The binder covers a surface of its target, a nucleotide-diphospho-sugar transferase domain-containing protein from Sar, where exposed loops meet short helices and nonpolar side chains lie among charged ones. All structures and outcomes described here are computed, and none is confirmed by experiment.

Target sequence: MQLFERETSFAAAPDVFPPDRFNAGVLVVRPDAALFAQMLARVQELPSYDGGDTGFLNAFFPRWFEADAASRLPFGYNAQRTMHWLVNAKNPGYWAAIQPLKILHLSSNPKPWEDPTRKGDLEMLWWQLYTESRCMALTL

Starting minibinder, 66 residues: QPHFSHLLDADAQQALVDLRAADTSTRPVSAHIRDRRGTDYDVTLHGDELTIERDGRRIVTRPNAQ

Structure prediction before any mutation:
């Protein structure tokens, strides 16, 4: 509910690195045909630093980090598991501070469904939710 | 090999790992990180506060309290 109450036309959460750039895994956008037309017009001219959507969108919204809090979602709205791997052993306060997560982003490989023998906390959380839920999205 | 960021080669990823593994509860720890595009970051971690100096700008981030 909080996410859909925002008044901005665009919002995103920080990447693992650098955190002054957003990750495109979760985006909040209001439908805007003029904005979409501008994006299409610039897709061939703007360099993407990662060759994909994240790099393009950061080039299109280059001042995201300087935007207000309505546009800068907290990390927990696109919580990449690679941050957990990075901080879990020696800096667990980071991951604790973003609880409860709003959205878990299963970045990197292997995904939980690709190697069921992986027993990390977040991989096991995915299996718990999967077994409790019958969602067609899991077939994608 | 985890992929923390596609912008970082193996040496730069290791620098980020080493920074995050340091005990910063009593004092800040710093590292210099250079990404694949040649951007330099001076990064300081103190507790959960990460300070990045890049392109002459100072950027402070931390997890949001809920």
């Amino acid at each position: 509910m909080q996410l859909f109450e925002r008044e901005t036309s665009f919002a995103a959460a920080p990447d693992v690195f650098p955190p002054d750039r957003f990750n495109a895994g979760v985006l909040v956008v209001r439908p805007d045909a003029a904005l979409f037309a501008q994006m299409l017009a610039r897709v061939q001219e703007l360099p993407s630093y990662d060759g994909g959507d994240t790099g393009f969108l950061n080039a299109f919204f280059p001042r995201w980090f300087e935007a207000d809090a309505a546009s800068r979602l907290p990390f927990g709205y696109n919580a990449q598991r690679t941050m957990h791997w990075l901080v879990n052993a020696k800096n667990p306060g980071y991951w604790a501070a973003i609880q409860p997560l709003k959205i878990l982003h299963l970045s990197s490989n292997p995904k939980p469904w690709e190697d069921p023998t992986r027993k990390g906390d977040l991989e096991m959380l995915w299996w718990q939710l999967y077994t409790e839920s019958r969602c067609m999205a899991l077939t994608l | 090999q985890p992929h923390f960021s596609h912008l970082l080669d193996a040496d730069a990823q290791q620098a980020l790992v080493d920074l995050r593994a340091a005990d910063t509860s009593t004092r800040p720890v710093s590292a210099h990180i250079r990404d694949r595009r040649g951007t330099d970051y001076d990064v300081t971690l103190h507790g959960d506060e990460l300070t990045i100096e890049r392109d002459g700008r100072r950027i402070v981030t931390r997890p949001n309290a809920q």

Initially, the binder's N-terminal loop reaches target F17 and Y49, its helix lies against target M83, L86 and V87, and its last strand runs past target P19 and F65. Each step mutates the current lead, at first this starting design, and is compared with it. Mutations always refer to binder positions.

## Step 1: positions 20, 59 and 63

With R to Y at position 20, I to V at position 59 and P to L at position 63, the design is predicted to come out ahead of the starting binder. Binder Y20 retains target M83 and V87, exchanges L86 for Y94, and hydrogen-bonds to the target backbone at V16. Binder L63 adds target F75 and I98 to the Y94 and A97 that proline touches, while binder V59 keeps the same partners. Fuller coverage of nonpolar surface is a plausible cause, although no mutation is isolated. All three are carried forward.

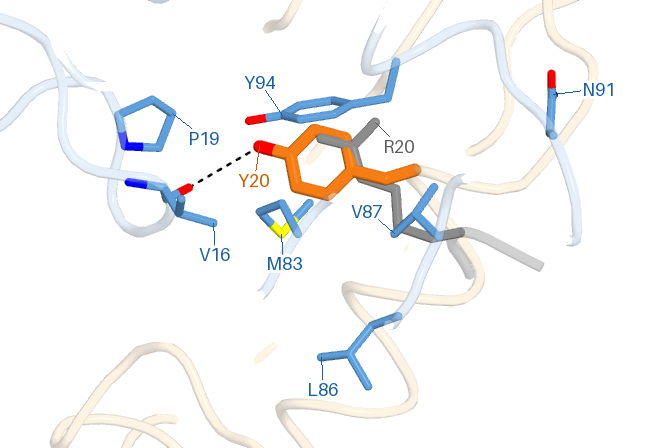
R to Y at position 20 near target V16, M83, V87 and Y94, with the old side chain gray, the new one orange and target residues blue. Here and below, any dashes link polar atoms that lie close in one sampled model; the text follows the consensus of the predictions, so the two can differ.

## Step 2: positions 20, 21 and 37

In the modelled complex, the variant with Y to W at position 20, A to Y at position 21 and R to F at position 37 binds far less favorably than the current lead. The binder changes its placement, and its W20 only grazes target V87 and K90. Hydrogen bonds to target V16, N91 and S48 disappear. The helix may lack room for two enlarged side chains. The mutations are dropped.

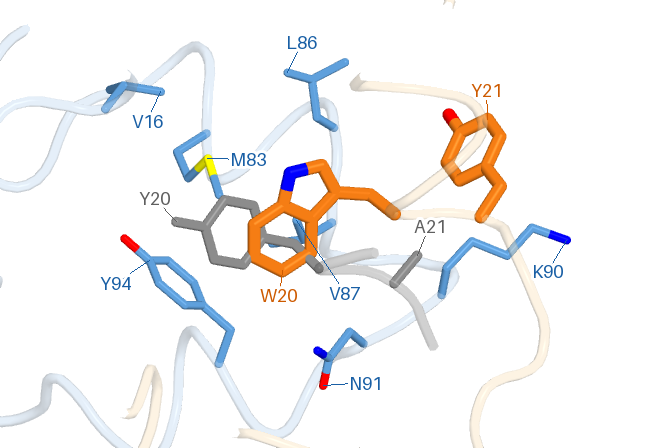
Y to W at position 20 and A to Y at position 21, with target V16, L86, V87, K90 and N91.

## Step 3: positions 7 and 20

With L to F at position 7 and Y to F at position 20, predicted binding is much weaker than for the current lead. Binder F7 meets target Y49 and D50, as leucine does. Binder F20 keeps target M83, V87 and Y94 but has no hydroxyl to bond with the V16 backbone. That bond probably matters, though the mutation at position 7 may share the cost. Neither is kept.

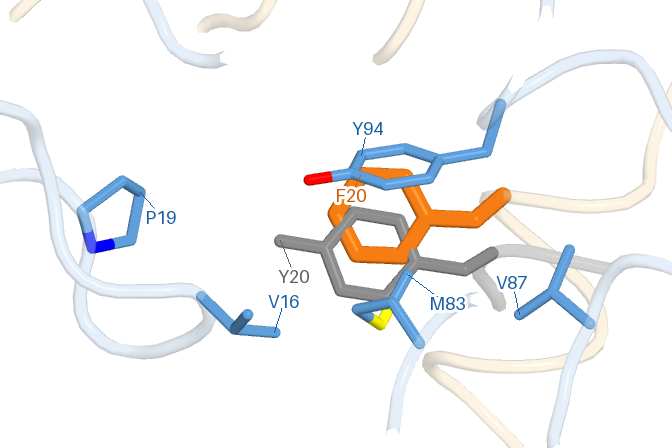
Y to F at position 20, with target V16, M83, V87 and Y94.

## Step 4: positions 13 and 61

Q to S at position 13 and T to F at position 61 together make the binder stickier toward the target in the prediction. Position 13 is marginal to the interface before and after. Binder T61 touches only target F65, whereas F61 sits among target P14, W64, F65, R72 and F75, a largely aromatic pocket suited to a nonpolar ring. Binder R62 also gains backbone hydrogen bonding with target F75, although binder D18 loses a salt bridge to target K90. The contacts point to F61 without separating it from S13, and both enter the current lead.

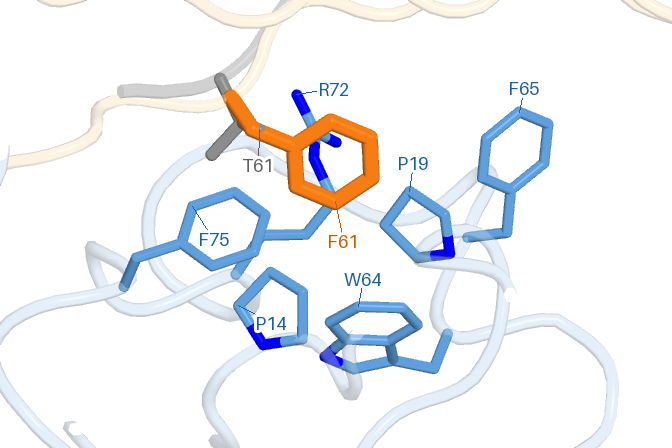
T to F at position 61, with the old binder laid onto the new pose, among target P14, W64, F65, R72 and F75.

## Step 5: positions 23, 61 and 64

Under D to K at position 23, F to L at position 61 and N to E at position 64, computed binding is far worse. Binder K23 reaches target Y94 and A97, and binder E64 rests against target I98. Binder L61, however, loses target W64, F65 and F75, the pocket's aromatic residues. This loss may outweigh the additions, and the current lead stands.

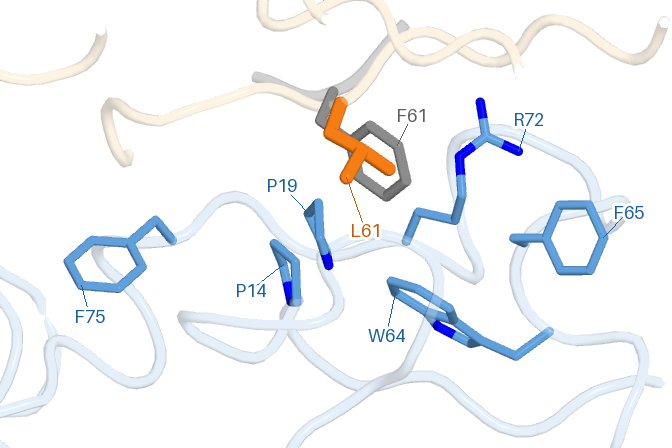
F to L at position 61, with target P14, P19, W64, F65, R72 and F75.

## Step 6: positions 6, 7 and 63

Given H to F at position 6, L to F at position 7 and L to V at position 63, predicted binding drops sharply. The variant has no reliable placement on the target, so its contacts cannot explain the result. In the current lead, binder H6 and L7 adjoin target Y49, and binder L63 spans target F75, Y94, A97 and I98. Shorter, branched valine might not bridge that patch. The variant is set aside.

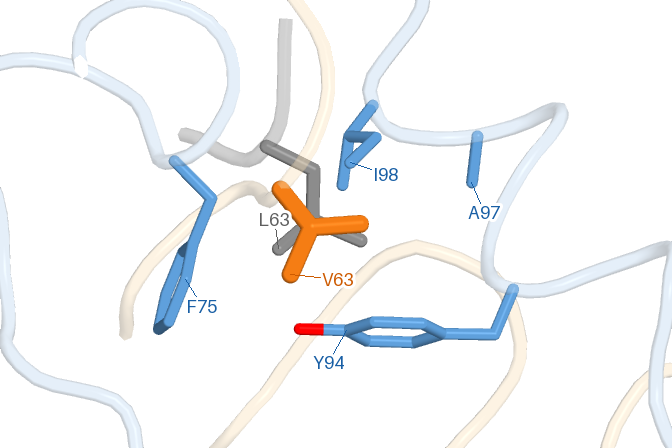
L to V at position 63, with target F75, Y94, A97 and I98.

## Step 7: positions 8, 20 and 61

The combination of L to I at position 8, Y to W at position 20 and F to I at position 61 is expected to fall far behind the current lead. Binder I8 loses target P18, binder W20 loses target F17 and the bond to V16, and binder I61 loses target P14, W64 and R72. Each side chain stays hydrophobic, which suggests that shape matters too, but their effects cannot be separated. None is retained.

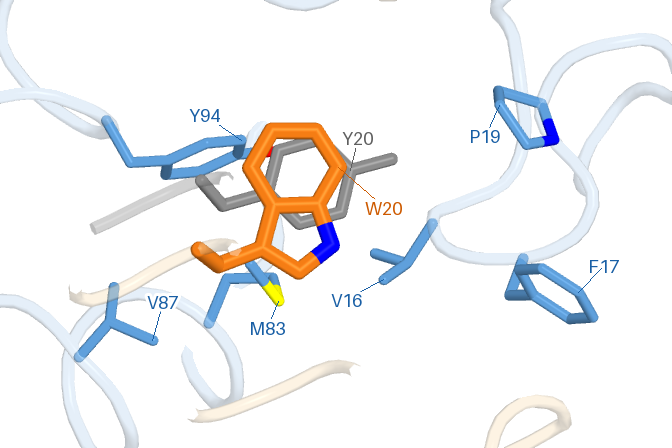
Y to W at position 20, with target V16, F17, M83 and Y94.

## Step 8: positions 3 and 61

The variant with H to F at position 3 and F to P at position 61 is predicted to bind less favorably than the current lead. Binder F3 finds target T82 and L86, where histidine only brushes target F17. Binder P61 touches just target P14 and P19, and the binder settles differently. Proline probably underfills the pocket and may disturb the strand. The pair is discarded.

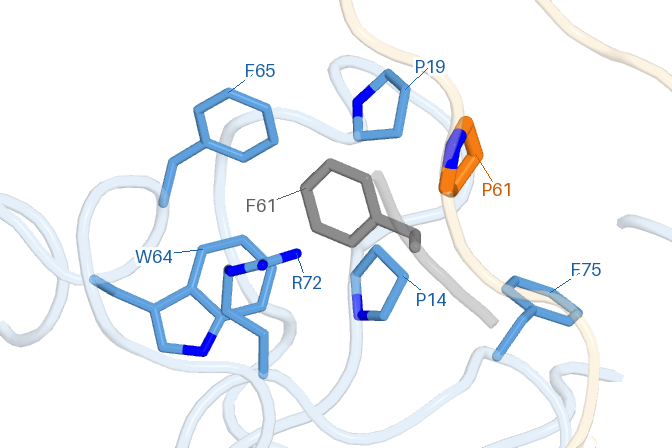
F to P at position 61, with target P14, P19, W64, F65 and F75.

## Step 9: position 8

With L to P at position 8, computed binding is weaker than for the current lead. Binder L8 lies against target F17 and P18, while proline makes no lasting contact. Binder S5 also loses its hydrogen bond to the target F17 backbone, and binder L7 leaves target R21 and Y49. The constrained proline backbone appears to rearrange the loop, and leucine stays.

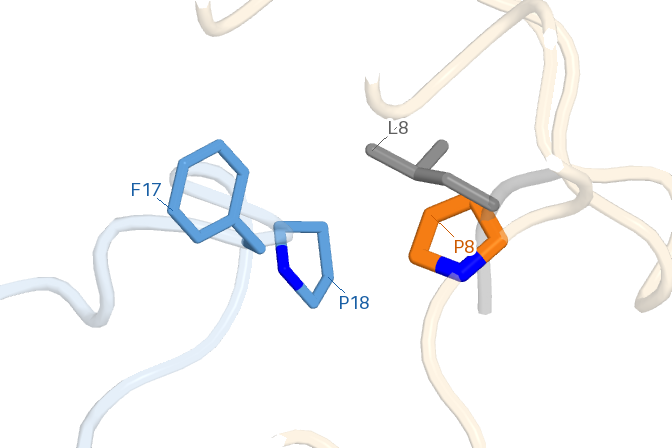
L to P at position 8, with target F17 and P18.

## Step 10: position 17

V to L at position 17 gives the binder a firmer predicted hold on the target. Binder V17 touches target F17 alone, and L17 keeps that contact while reaching target L86. The longer side chain likely bridges the two nonpolar residues and shields them from water. This single mutation joins the current lead.

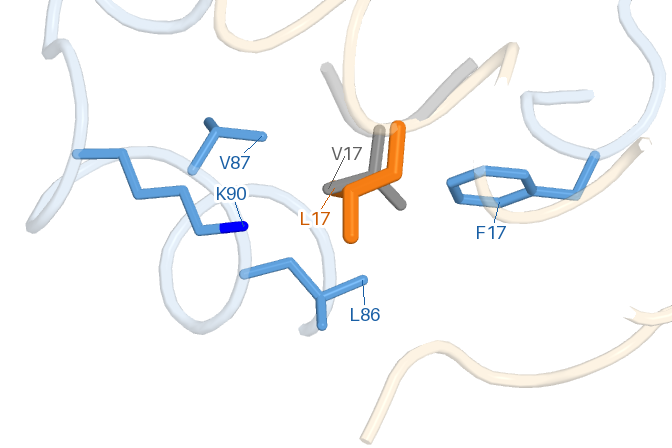
V to L at position 17, with target F17, L86, V87 and K90.

## Step 11: positions 1, 61 and 64

Under Q to I at position 1, F to M at position 61 and N to I at position 64, modelled binding is much worse. Position 1 loses only a glancing contact with target L86. Binder M61 has the same partners as phenylalanine, though its flexible chain may fill the pocket less well. Binder I64 cannot make asparagine's hydrogen bond to the target A97 backbone, and binder V60 loses its bond to target R72. These losses may add up, and the current lead is unchanged.

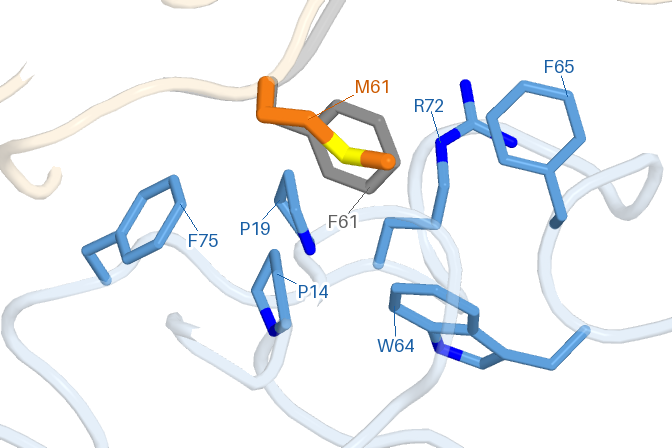
F to M at position 61, with target P14, W64, F65, R72 and F75.

## Step 12: position 61

Given F to Y at position 61, predicted binding falls. Both rings contact target P14, W64, F65, R72 and F75, so the contacts do not account for the difference. The added hydroxyl may crowd the pocket or be buried without a hydrogen-bonding partner. Phenylalanine is retained.

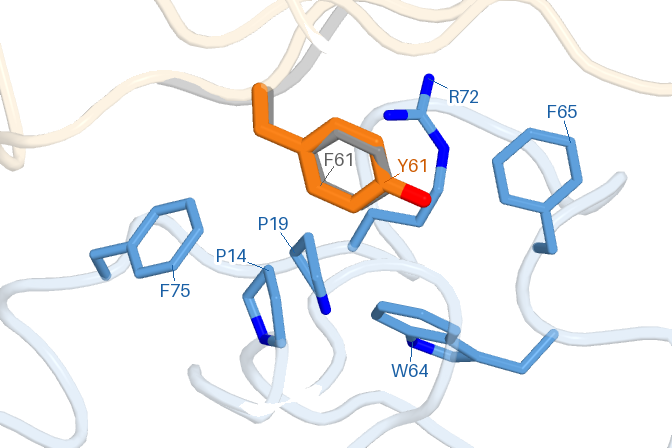
F to Y at position 61, with target P14, W64, F65, R72 and F75.

## Step 13: positions 7 and 63

With L to Y at position 7 and L to R at position 63, the design is predicted to trail the current lead by a wide margin. Binder Y7 trades target R21 for F17. Binder R63 keeps backbone bonding with target G76 but gives up target F75, Y94, A97 and I98. A charged side chain presumably suits this nonpolar patch poorly, although Y7 may contribute. Both are dropped.

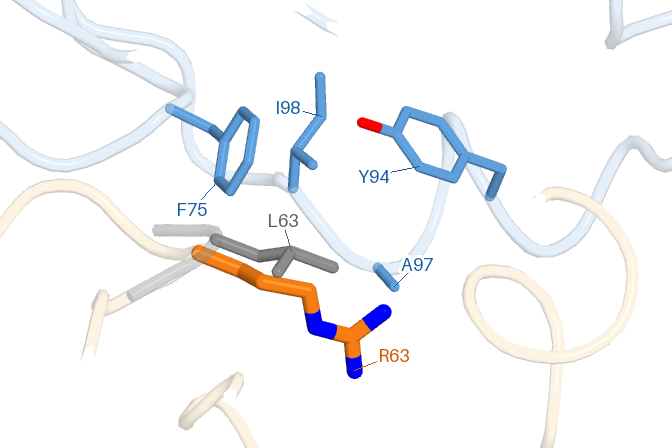
L to R at position 63, with target F75, Y94, A97 and I98.

## Step 14: position 60

In the computed complex, the variant with V to E at position 60 binds about as favorably as the current lead. Either residue hydrogen-bonds to target R72 through its own backbone, which probably explains why the side chain matters little. Valine remains.

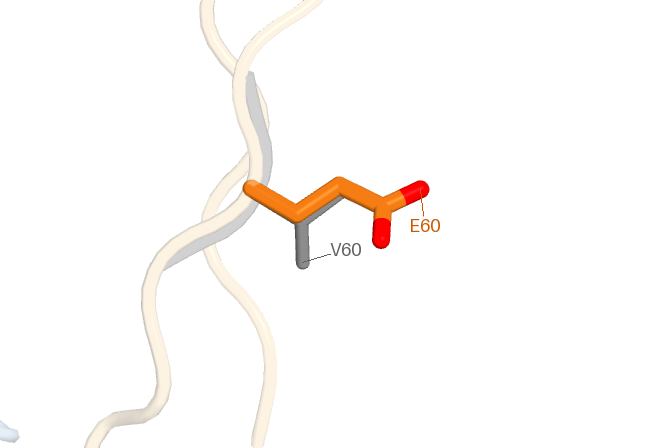
V to E at position 60, with no target residue close enough to be drawn.

## Step 15: positions 22 and 61

With A to S at position 22 and F to W at position 61, predicted binding comes out far weaker than for the current lead. Binder S22 preserves the backbone bond to target N91, and binder W61 meets the same pocket residues as phenylalanine. Elsewhere, binder L7 and L8 both lose target P18. The larger ring may displace the binder, but serine's role is not excluded. Neither is adopted.

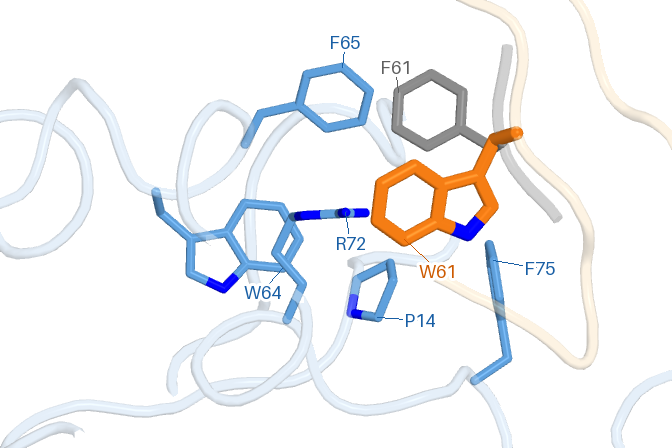
F to W at position 61, with the old binder laid onto the new pose, beside target P14, W64, F65, R72 and F75.

## Step 16: position 8

L to F at position 8 greatly loosens the binder's modelled grip on the target. Binder F8 keeps target P18 but loses F17, and a new hydrogen bond from binder N64 to the target Q99 backbone does not compensate. As with proline, the setback accompanies loss of target F17, suggesting that leucine's shape fits here. The mutation is not kept.

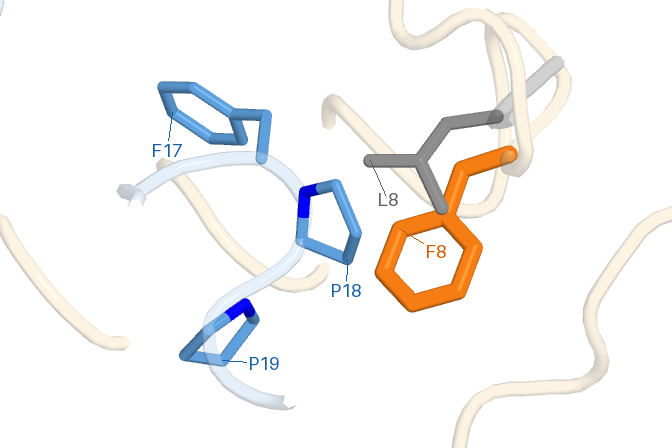
L to F at position 8, with target F17, P18 and P19.

## The final design and what the target favors

The best design overall comes from step 10 and carries S13, L17, Y20, V59, F61 and L63. It is predicted to bind far better than the starting design, with a confidently modelled interface.

Final sequence: QPHFSHLLDADASQALLDLYAADTSTRPVSAHIRDRRGTDYDVTLHGDELTIERDGRRVVFRLNAQ

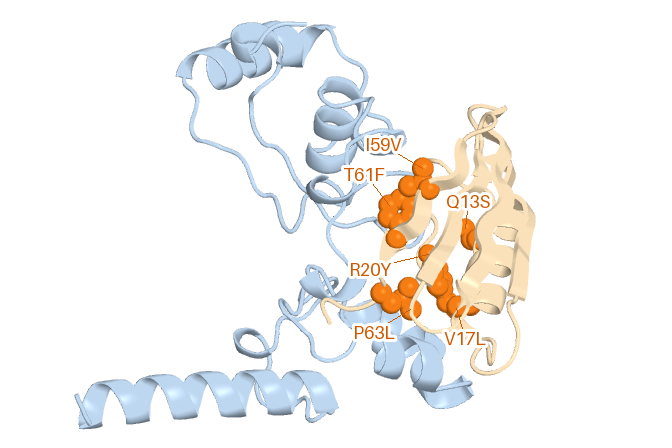
The final complex, with the target pale blue, the binder pale orange and side chains that differ from the start as orange spheres.

The predictions favor closely fitted nonpolar side chains in two regions. Around target F17, they favor leucine at binder position 8, which also covers target P18, and leucine at position 17, which reaches target L86. Position 20 appears to want tyrosine, with its ring against target M83 and Y94 and its hydroxyl bonded to the target V16 backbone. In the second region, they favor phenylalanine at position 61 for the pocket of target P14, W64, F65, R72 and F75, and leucine at position 63 across target F75, Y94, A97 and I98. Backbone hydrogen bonds from binder positions 60, 62 and 63 support this region, and position 60 tolerates glutamate.

Single mutations argue against proline or phenylalanine at position 8 and tyrosine at position 61. Less directly, combined mutations disfavor aromatic rings at position 7, phenylalanine or tryptophan at position 20, smaller or larger replacements at position 61, and valine or arginine at position 63. Extra bulk or hydrophobicity alone is not enough to improve predicted binding.